# Fitting a minibinder to a Deinococcus cold-shock protein

The binder covered a patch of strands and loops on a cold-shock protein from Deinococcus, where methionine, phenylalanine and leucine side chains lay within a rim of charged residues. The target sequence may represent just one domain of the protein.

Target: MTDPQRVTAHFGEDLGGASLPGSITAMEGRGGVLRVALTPPTDGPQPSTGSECELEMHDGGRFRFVVTELLPESAEYRMKLLGKG

Starting minibinder: SPNAIEIIREAEETMRDIERELDKLAKAIKKGEDKEEIEEALEMLEDILYILGYLVPDPRIEELQRRVRRLKRRARQ

This is the structural model for those sequences.
């Protein structure tokens, strides 16, 4: 059974093109902000404020986001929707 | 799971907020306010509704998506 909250975050060259699996944990800001838990990168830098990514939804849809806040105690990030990927 | 319950609850609040925003945008269109700002807001709401549809299987989401499409047509006139 596929978890509909499952995502993959595809980052750019600033993170070595990392693709990090994760899960949407909350929707905030009238839906313009998501809280997303991401598996930490094995190697290389962690996402930071200002990192842009494409979130790939469980059925393949992609949307661009920017990280606006780090929530390190839970390995979560707040991300603001920028538009379709 | 506990995240699913929290997302469903937040989705209902989000749908109500979207309804209020669509009401405001409908009034802005009727008043002839800035078309570019109205269209940008409608595109953002459309993207939010698409993402929300991944998270919550609720027929109200499709209804809101239809409202967005209708308002986009009106704004372009």
């Amino acid at each position: 059974m596929t978890d509909p909250q499952r995502v993959t975050a595809h980052f750019g060259e600033d993170l070595g093109g990392a693709s990090l699996p994760g899960s949407i944990t909350a929707m905030e800001g009238r839906g313009g902000v998501l809280r997303v838990a991401l598996t930490p990168p094995t190697d290389g830098p962690q996402p930071s404020t200002g990192s842009e990514c494409e979130l790939e939804m469980h059925d393949g849809g992609r949307f661009r986001f920017v990280v606006t806040e780090l929530l390190p105690e839970s390995a979560e990030y707040r991300m603001k929707l920028l538009g379709k990927g | 799971s506990p995240n699913a319950i929290e997302i469903i609850r937040e989705a209902e609040e989000t749908m109500r907020d979207i309804e209020r925003e669509l009401d405001k945008l409908a009034k802005a269109i009727k008043k002839g306010e800035d078309k570019e700002e109205i269209e940008e807001a409608l595109e953002m709401l459309e993207d939010i509704l698409y993402i929300l549809g991944y998270l919550v299987p609720d027929p109200r989401i499709e209804e809101l998506q239809r409202r967005v499409r209708r308002l986009k047509r009106r704004a372009r006139q």

All structures and outcomes described here came from computation, and none from measurement.

At the start, the binder's first helix ran past target T25 to R30, while its second lay across target M27, M57, F63 and L81. A script chose the mutations, and each variant was built on and compared with the current lead, the best design up to that point.

## 1. Y54H

Binder Y54, in helix 2, rested against target M57 and D59 and hydrogen-bonded to D59. Histidine was predicted to be tolerated, without gain, so the starting design remained the current lead. H54 kept that bond and touched target H58 instead of M57, while binder Y50 gained its own bond to D59. One polar ring apparently stood in for another.

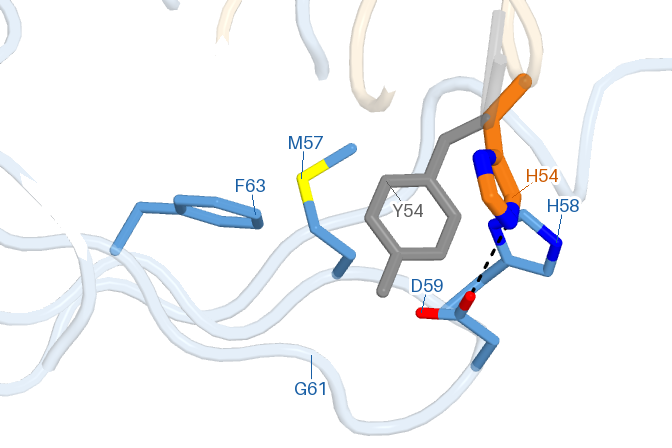
Y54H beside target M57, H58 and D59, with the old side chain in gray, the new one in orange and target residues in blue. The close-ups each come from a single predicted structure, whose polar contacts are dashed; some don't hold up in repeat predictions, and the text doesn't count them.

## 2. Y50W

A turn earlier in helix 2, binder Y50 leaned on target F63. The calculation was indifferent to tryptophan, and tyrosine stayed. W50 met the same partner, suggesting that the larger ring found little extra to cover.

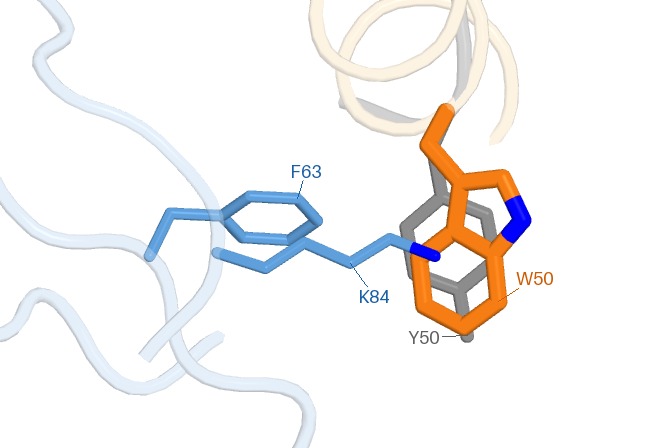
Y50W with target F63 and K84.

## 3. I7A, E10H, I51V and L52F

In helix 1, binder I7 touched target Q5, T25 and A26, and binder E10 hydrogen-bonded to the backbone of target M27. In helix 2, binder I51 sat among target M27, M57, F63, F65 and L81, and binder L52 also met M27.

Together the mutations were predicted to be neutral, and none was kept. A7 lost steady contact and H10 only grazed the target. V51 gave up target F65 and L81 but reached L34, while F52 stayed on target M27. Gains and losses may have cancelled.

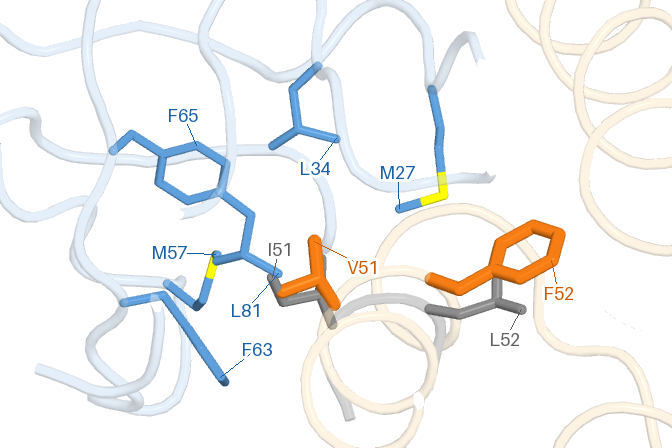
I51V and L52F among target M27, L34, M57, F63, F65 and L81.

## 4. I51Y

Tyrosine replaced binder I51 in the hydrophobic cluster around target M27, M57 and F63. This was disfavored by the calculation. No reliable bound arrangement emerged, so the reason could only be guessed: a long ring with a polar tip may not have fitted the space isoleucine occupied.

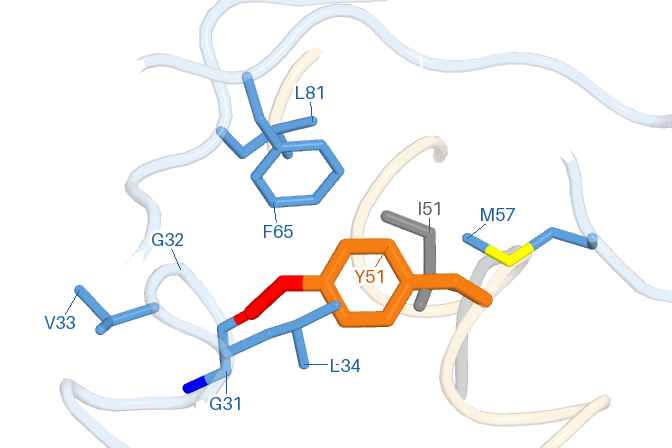
I51Y with target L34, M57, F65 and L81.

## 5. I7M, D47E, I48A and I51M

Binder I7 lay by target T25, and binder I51 in the hydrophobic cluster. Nearby in helix 2, D47 touched target F63 and formed a salt bridge with K84, while binder I48 covered target G31 and G32.

The combination was expected to hurt. The binder could not be placed with confidence, and no single mutation could be blamed.

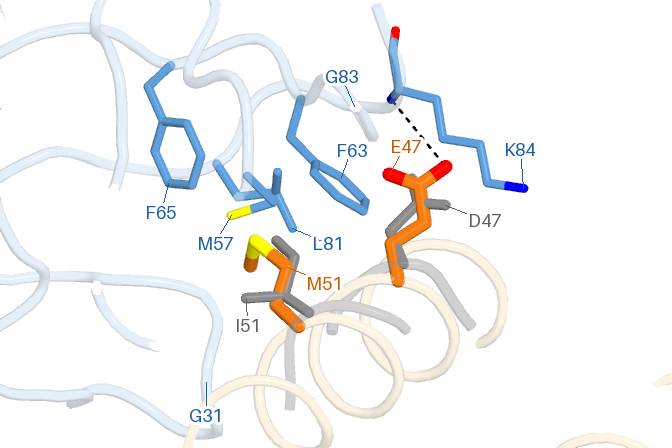
I51M and D47E near target M57, F63, F65 and K84.

## 6. I7H, I48L, I51V and L55F

Binder I7, I48 and I51 faced target T25, the G31–G32 loop and the hydrophobic cluster, respectively. Farther along helix 2, L55 touched target Q5 and I24.

The calculation disfavored this set. H7 made only glancing contact, L48 shifted to target G32 and L81, and F55 added target M27. V51 retained only target F63, so looser central packing was a plausible cause, though any of the mutations might have contributed.

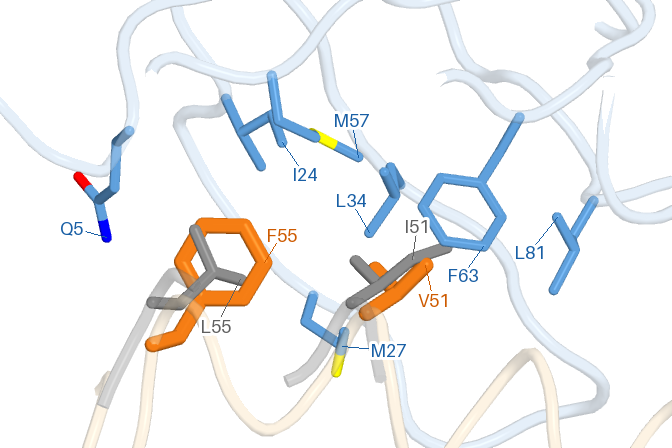
I51V and L55F with target Q5, I24, M27 and F63.

## 7. T14L, D17Q, I51Y and Y54Q

Binder T14 and D17, in helix 1, both touched target R30, with T14 also reaching target M27. Binder I51 occupied the cluster, and binder Y54 bonded to target D59.

Changing all four was predicted to be severely damaging. There was no dependable model of the complex to inspect. I51Y had been disfavored alone, and the larger loss suggested an added cost from its companions.

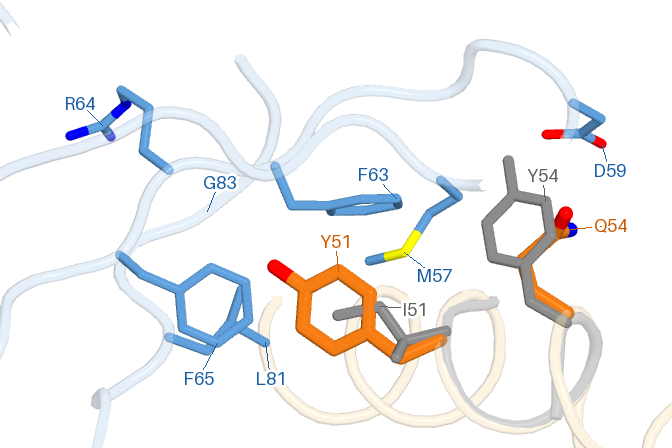
I51Y and Y54Q, laid onto the earlier design's pose, near target M57, D59, F63 and F65.

## 8. Y54F

This mutation removed the hydroxyl from binder Y54, which lay against target M57 and hydrogen-bonded to D59. It was strongly favored by the calculation, and the variant became the current lead.

F54 nestled against target P4, M57, H58 and D59. Binder Y50 bonded to target D59, binder I48 reached target M27, and binder I51 reached target L34, although helix 1 lost some contacts. The Y50 bond had also appeared with Y54H, without benefit, so the fit of a nonpolar ring was the likelier explanation.

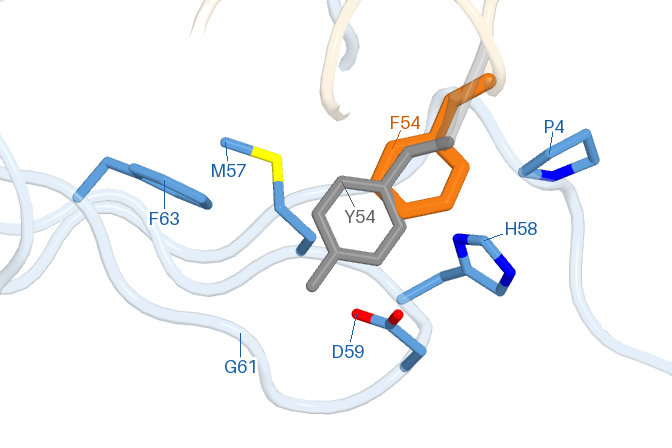
Y54F beside target P4, M57, H58 and D59.

## 9. L55H

Binder L55 sat against target Q5 and I24. Histidine here was expected to hurt badly. H55 touched target P4 and Q5 but not I24, and binder I51 lost target L34 and F65. A polar ring probably suited this spot poorly and unsettled the neighboring packing.

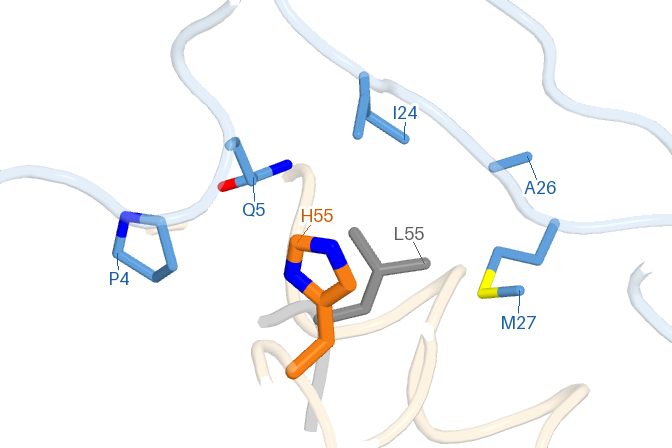
L55H with target P4, Q5, I24 and M27.

## 10. D47E

Binder D47 touched target F63 and paired with the positive charge of target K84. Lengthening it by one carbon was predicted to be damaging. E47 added contact with target G83 but exchanged the salt bridge for a hydrogen bond to the K84 backbone. The shorter acid seemed to position its charge better.

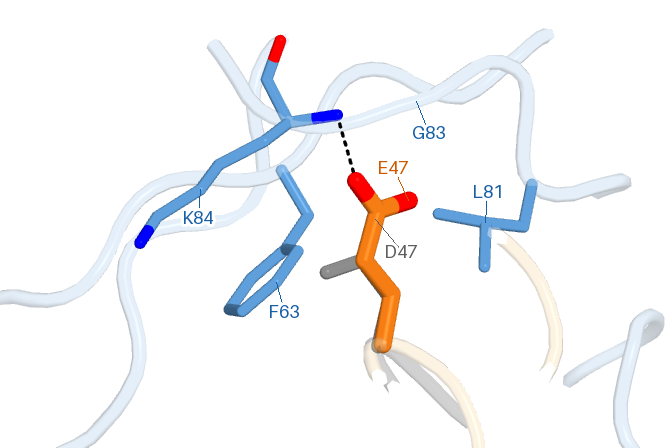
D47E near target F63, G83 and K84.

## 11. I51V

In the current lead, binder I51 contacted target M27, L34, M57, F63 and F65. The calculation strongly disfavored valine. V51 kept every partner except F65, and probably left the cluster underfilled. The same mutation had been tolerated within variant 3, so its cost apparently depended on the surrounding residues.

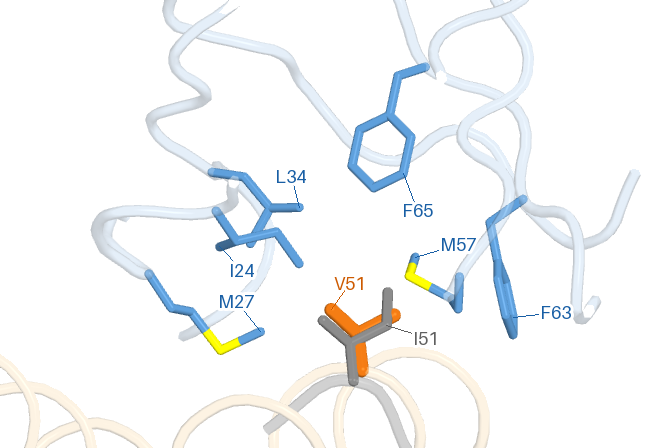
I51V among target M27, L34, M57, F63 and F65.

## 12. T14Y

Binder T14 now only brushed target M27 and R30. Tyrosine was expected to hurt. Y14 spread along target M27 to G31 and hydrogen-bonded to the backbone there, but binder I48 lost target M27 and binder F54 lost target P4. The bulky ring may have gained its contacts at the expense of helix 2.

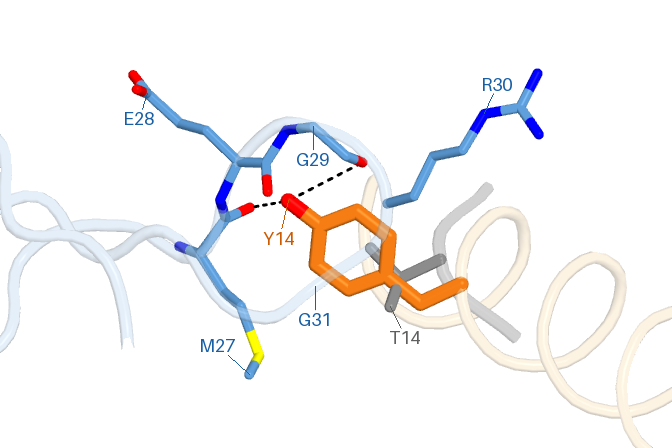
T14Y alongside target M27, E28, G29, R30 and G31.

## 13. D17F

Binder D17 lay against target R30. Phenylalanine was predicted to be advantageous and joined Y54F in the current lead. F17 kept the same partner, binder T14 settled against it too, and binder P2 met target A26 and R35. Aromatic rings can pack well against arginine, which may account for the gain.

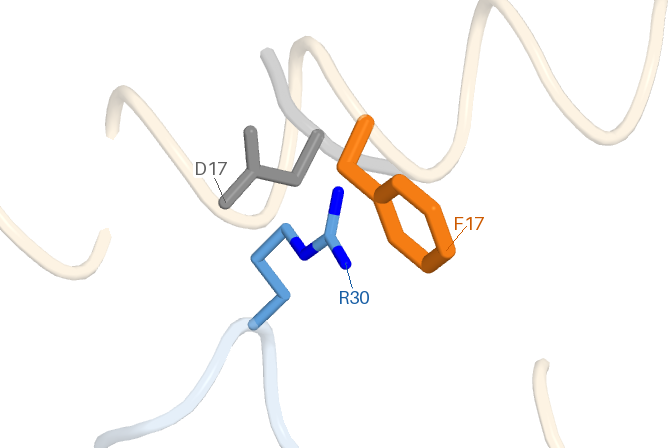
D17F beside target R30.

## 14. S1K, Y50W, L52I and F54W

Binder S1, at the chain's tip, skimmed target R35. In helix 2, Y50 bonded to target D59 and touched F63, binder L52 met target M27, and binder F54 lay against target P4, M57, H58 and D59.

This variant was heavily disfavored by the calculation. K1 had no stable partner, I52 stayed on target M27, and W50 lost its hydrogen bond. W54 bonded to target D59 but left P4 and H58 for G61 and F63. Two enlarged rings may have been too much, although their effects were not separated from the rest.

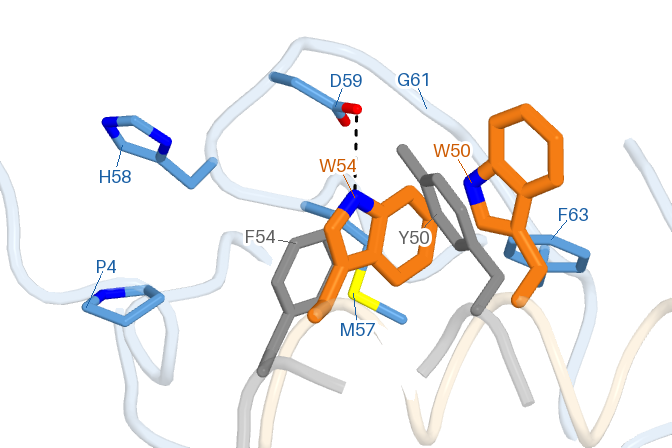
F54W and Y50W with target P4, M57, D59 and F63.

## 15. I7V, E10L, E13K and E21D

All four positions lay in binder helix 1. I7 grazed target T25 and binder E10 grazed target M27 to G29, while binder E13 and E21 had no lasting contacts.

The set was expected to help, and all four mutations entered the current lead. V7 and L10 remained peripheral and K13 found no steady partner, but D21 formed a salt bridge with target R30. Binder T14 hydrogen-bonded to the backbone of target G29, which binder F17 also touched. A better fit to this loop was a possible reason, with credit belonging to the group.

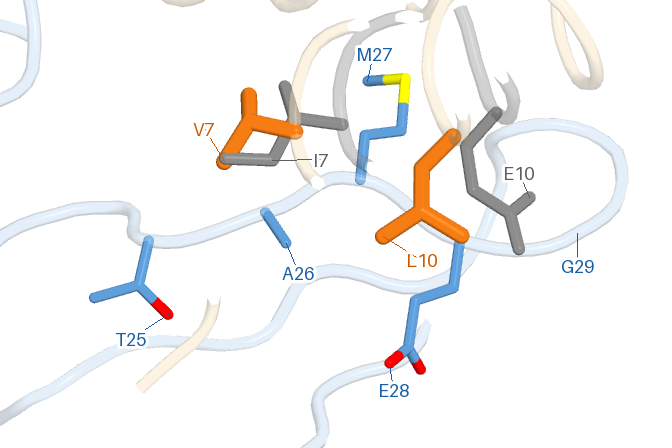
E10L and I7V near target T25, A26, M27 and E28.

## 16. T14V

Binder T14, bonded to the backbone of target G29, became the similarly sized valine. This was predicted to be tolerated, and the current lead was unchanged. V14 rested on target M27, R30 and G31, packing that perhaps offset the lost bond.

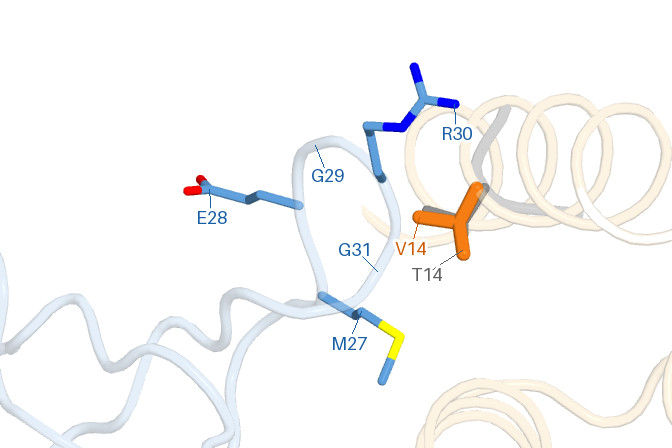
T14V with target M27, G29, R30 and G31.

## 17. R20E

Binder R20, in helix 1, had no consistent target partner. Reversing its charge made essentially no difference to the calculation, and arginine stayed. E20 only brushed target R30, presumably too loosely for the opposite charges to matter.

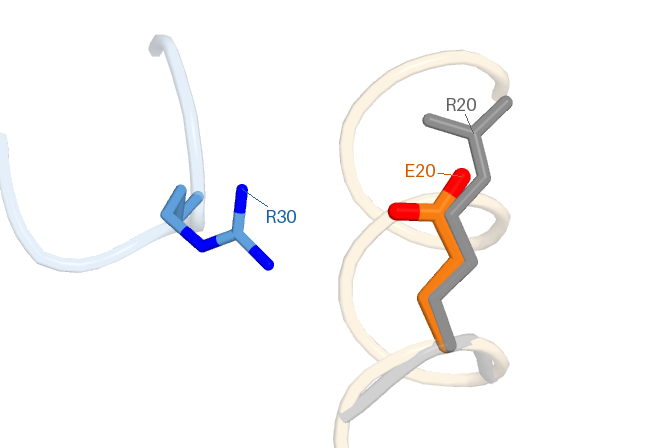
R20E near target R30.

## 18. K24Y

Binder K24, a turn farther along, also lacked steady contact. Tyrosine was expected neither to help nor to hurt, and was not adopted. Y24 did not engage the target either, consistent with a position outside the interface.

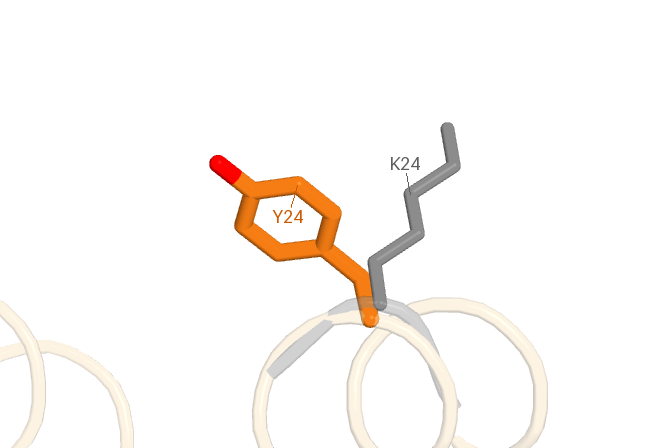
K24Y, with no target residue close enough to be drawn.

## 19. F54N

Binder F54 rested against target P4, M57 and H58. Asparagine was predicted to be highly damaging. N54 hydrogen-bonded to target D59 and kept H58, but lost P4 and M57. A small polar side chain apparently could not replace the ring's packing.

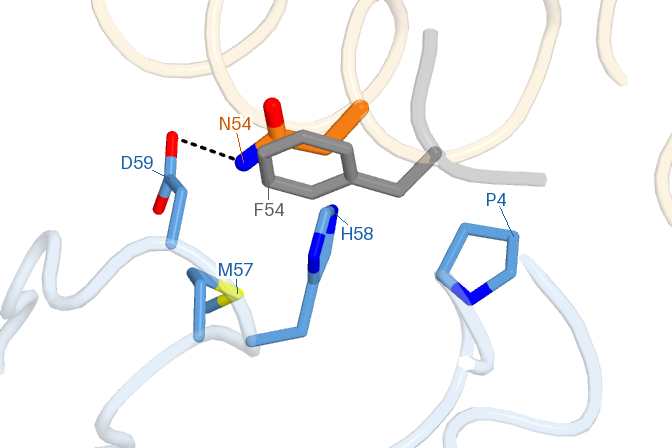
F54N beside target P4, M57, H58 and D59.

## The resulting design

The best design overall was variant 15, carrying I7V, E10L, E13K, D17F, E21D and Y54F. The calculation strongly favored it over the start and modelled its interface with confidence.

Final sequence: SPNAIEVIRLAEKTMRFIERDLDKLAKAIKKGEDKEEIEEALEMLEDILYILGFLVPDPRIEELQRRVRRLKRRARQ

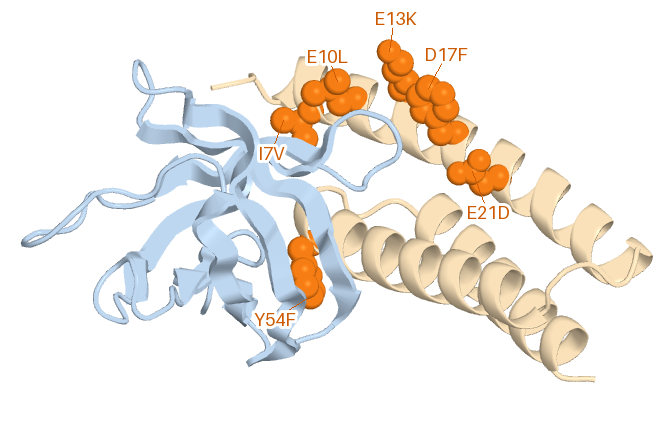
The final complex, with the target in pale blue, the binder in pale orange and side chains that differ from the start as orange spheres.

## What this target wants from a binder

The predictions favored a hydrophobic face on helix 2, with binder I48, I51, L52 and L55 gathered around target M27. They preferred isoleucine at 51, reaching target M57 and F63, and leucine at 55, against target I24. Phenylalanine at 54, against target P4, M57 and H58, gave the largest predicted gain.

Around that core, the favored design paired binder D47 with target K84, and binder Y50 with target D59 and F63. Target R30 was met by an aromatic ring at binder position 17 and an aspartate at 21, though the latter was only tested in a group. Position 14 accepted compact threonine or valine, and the mutations tried at 20 and 24 mattered little.

The predictions argued against tyrosine at binder positions 14 and 51, glutamate at 47, asparagine at 54, histidine at 55 and, on its own, valine at 51. Several of these made new hydrogen bonds and were still disfavored, suggesting that on this surface a new bond was not worth disturbing close packing or a well-placed salt bridge.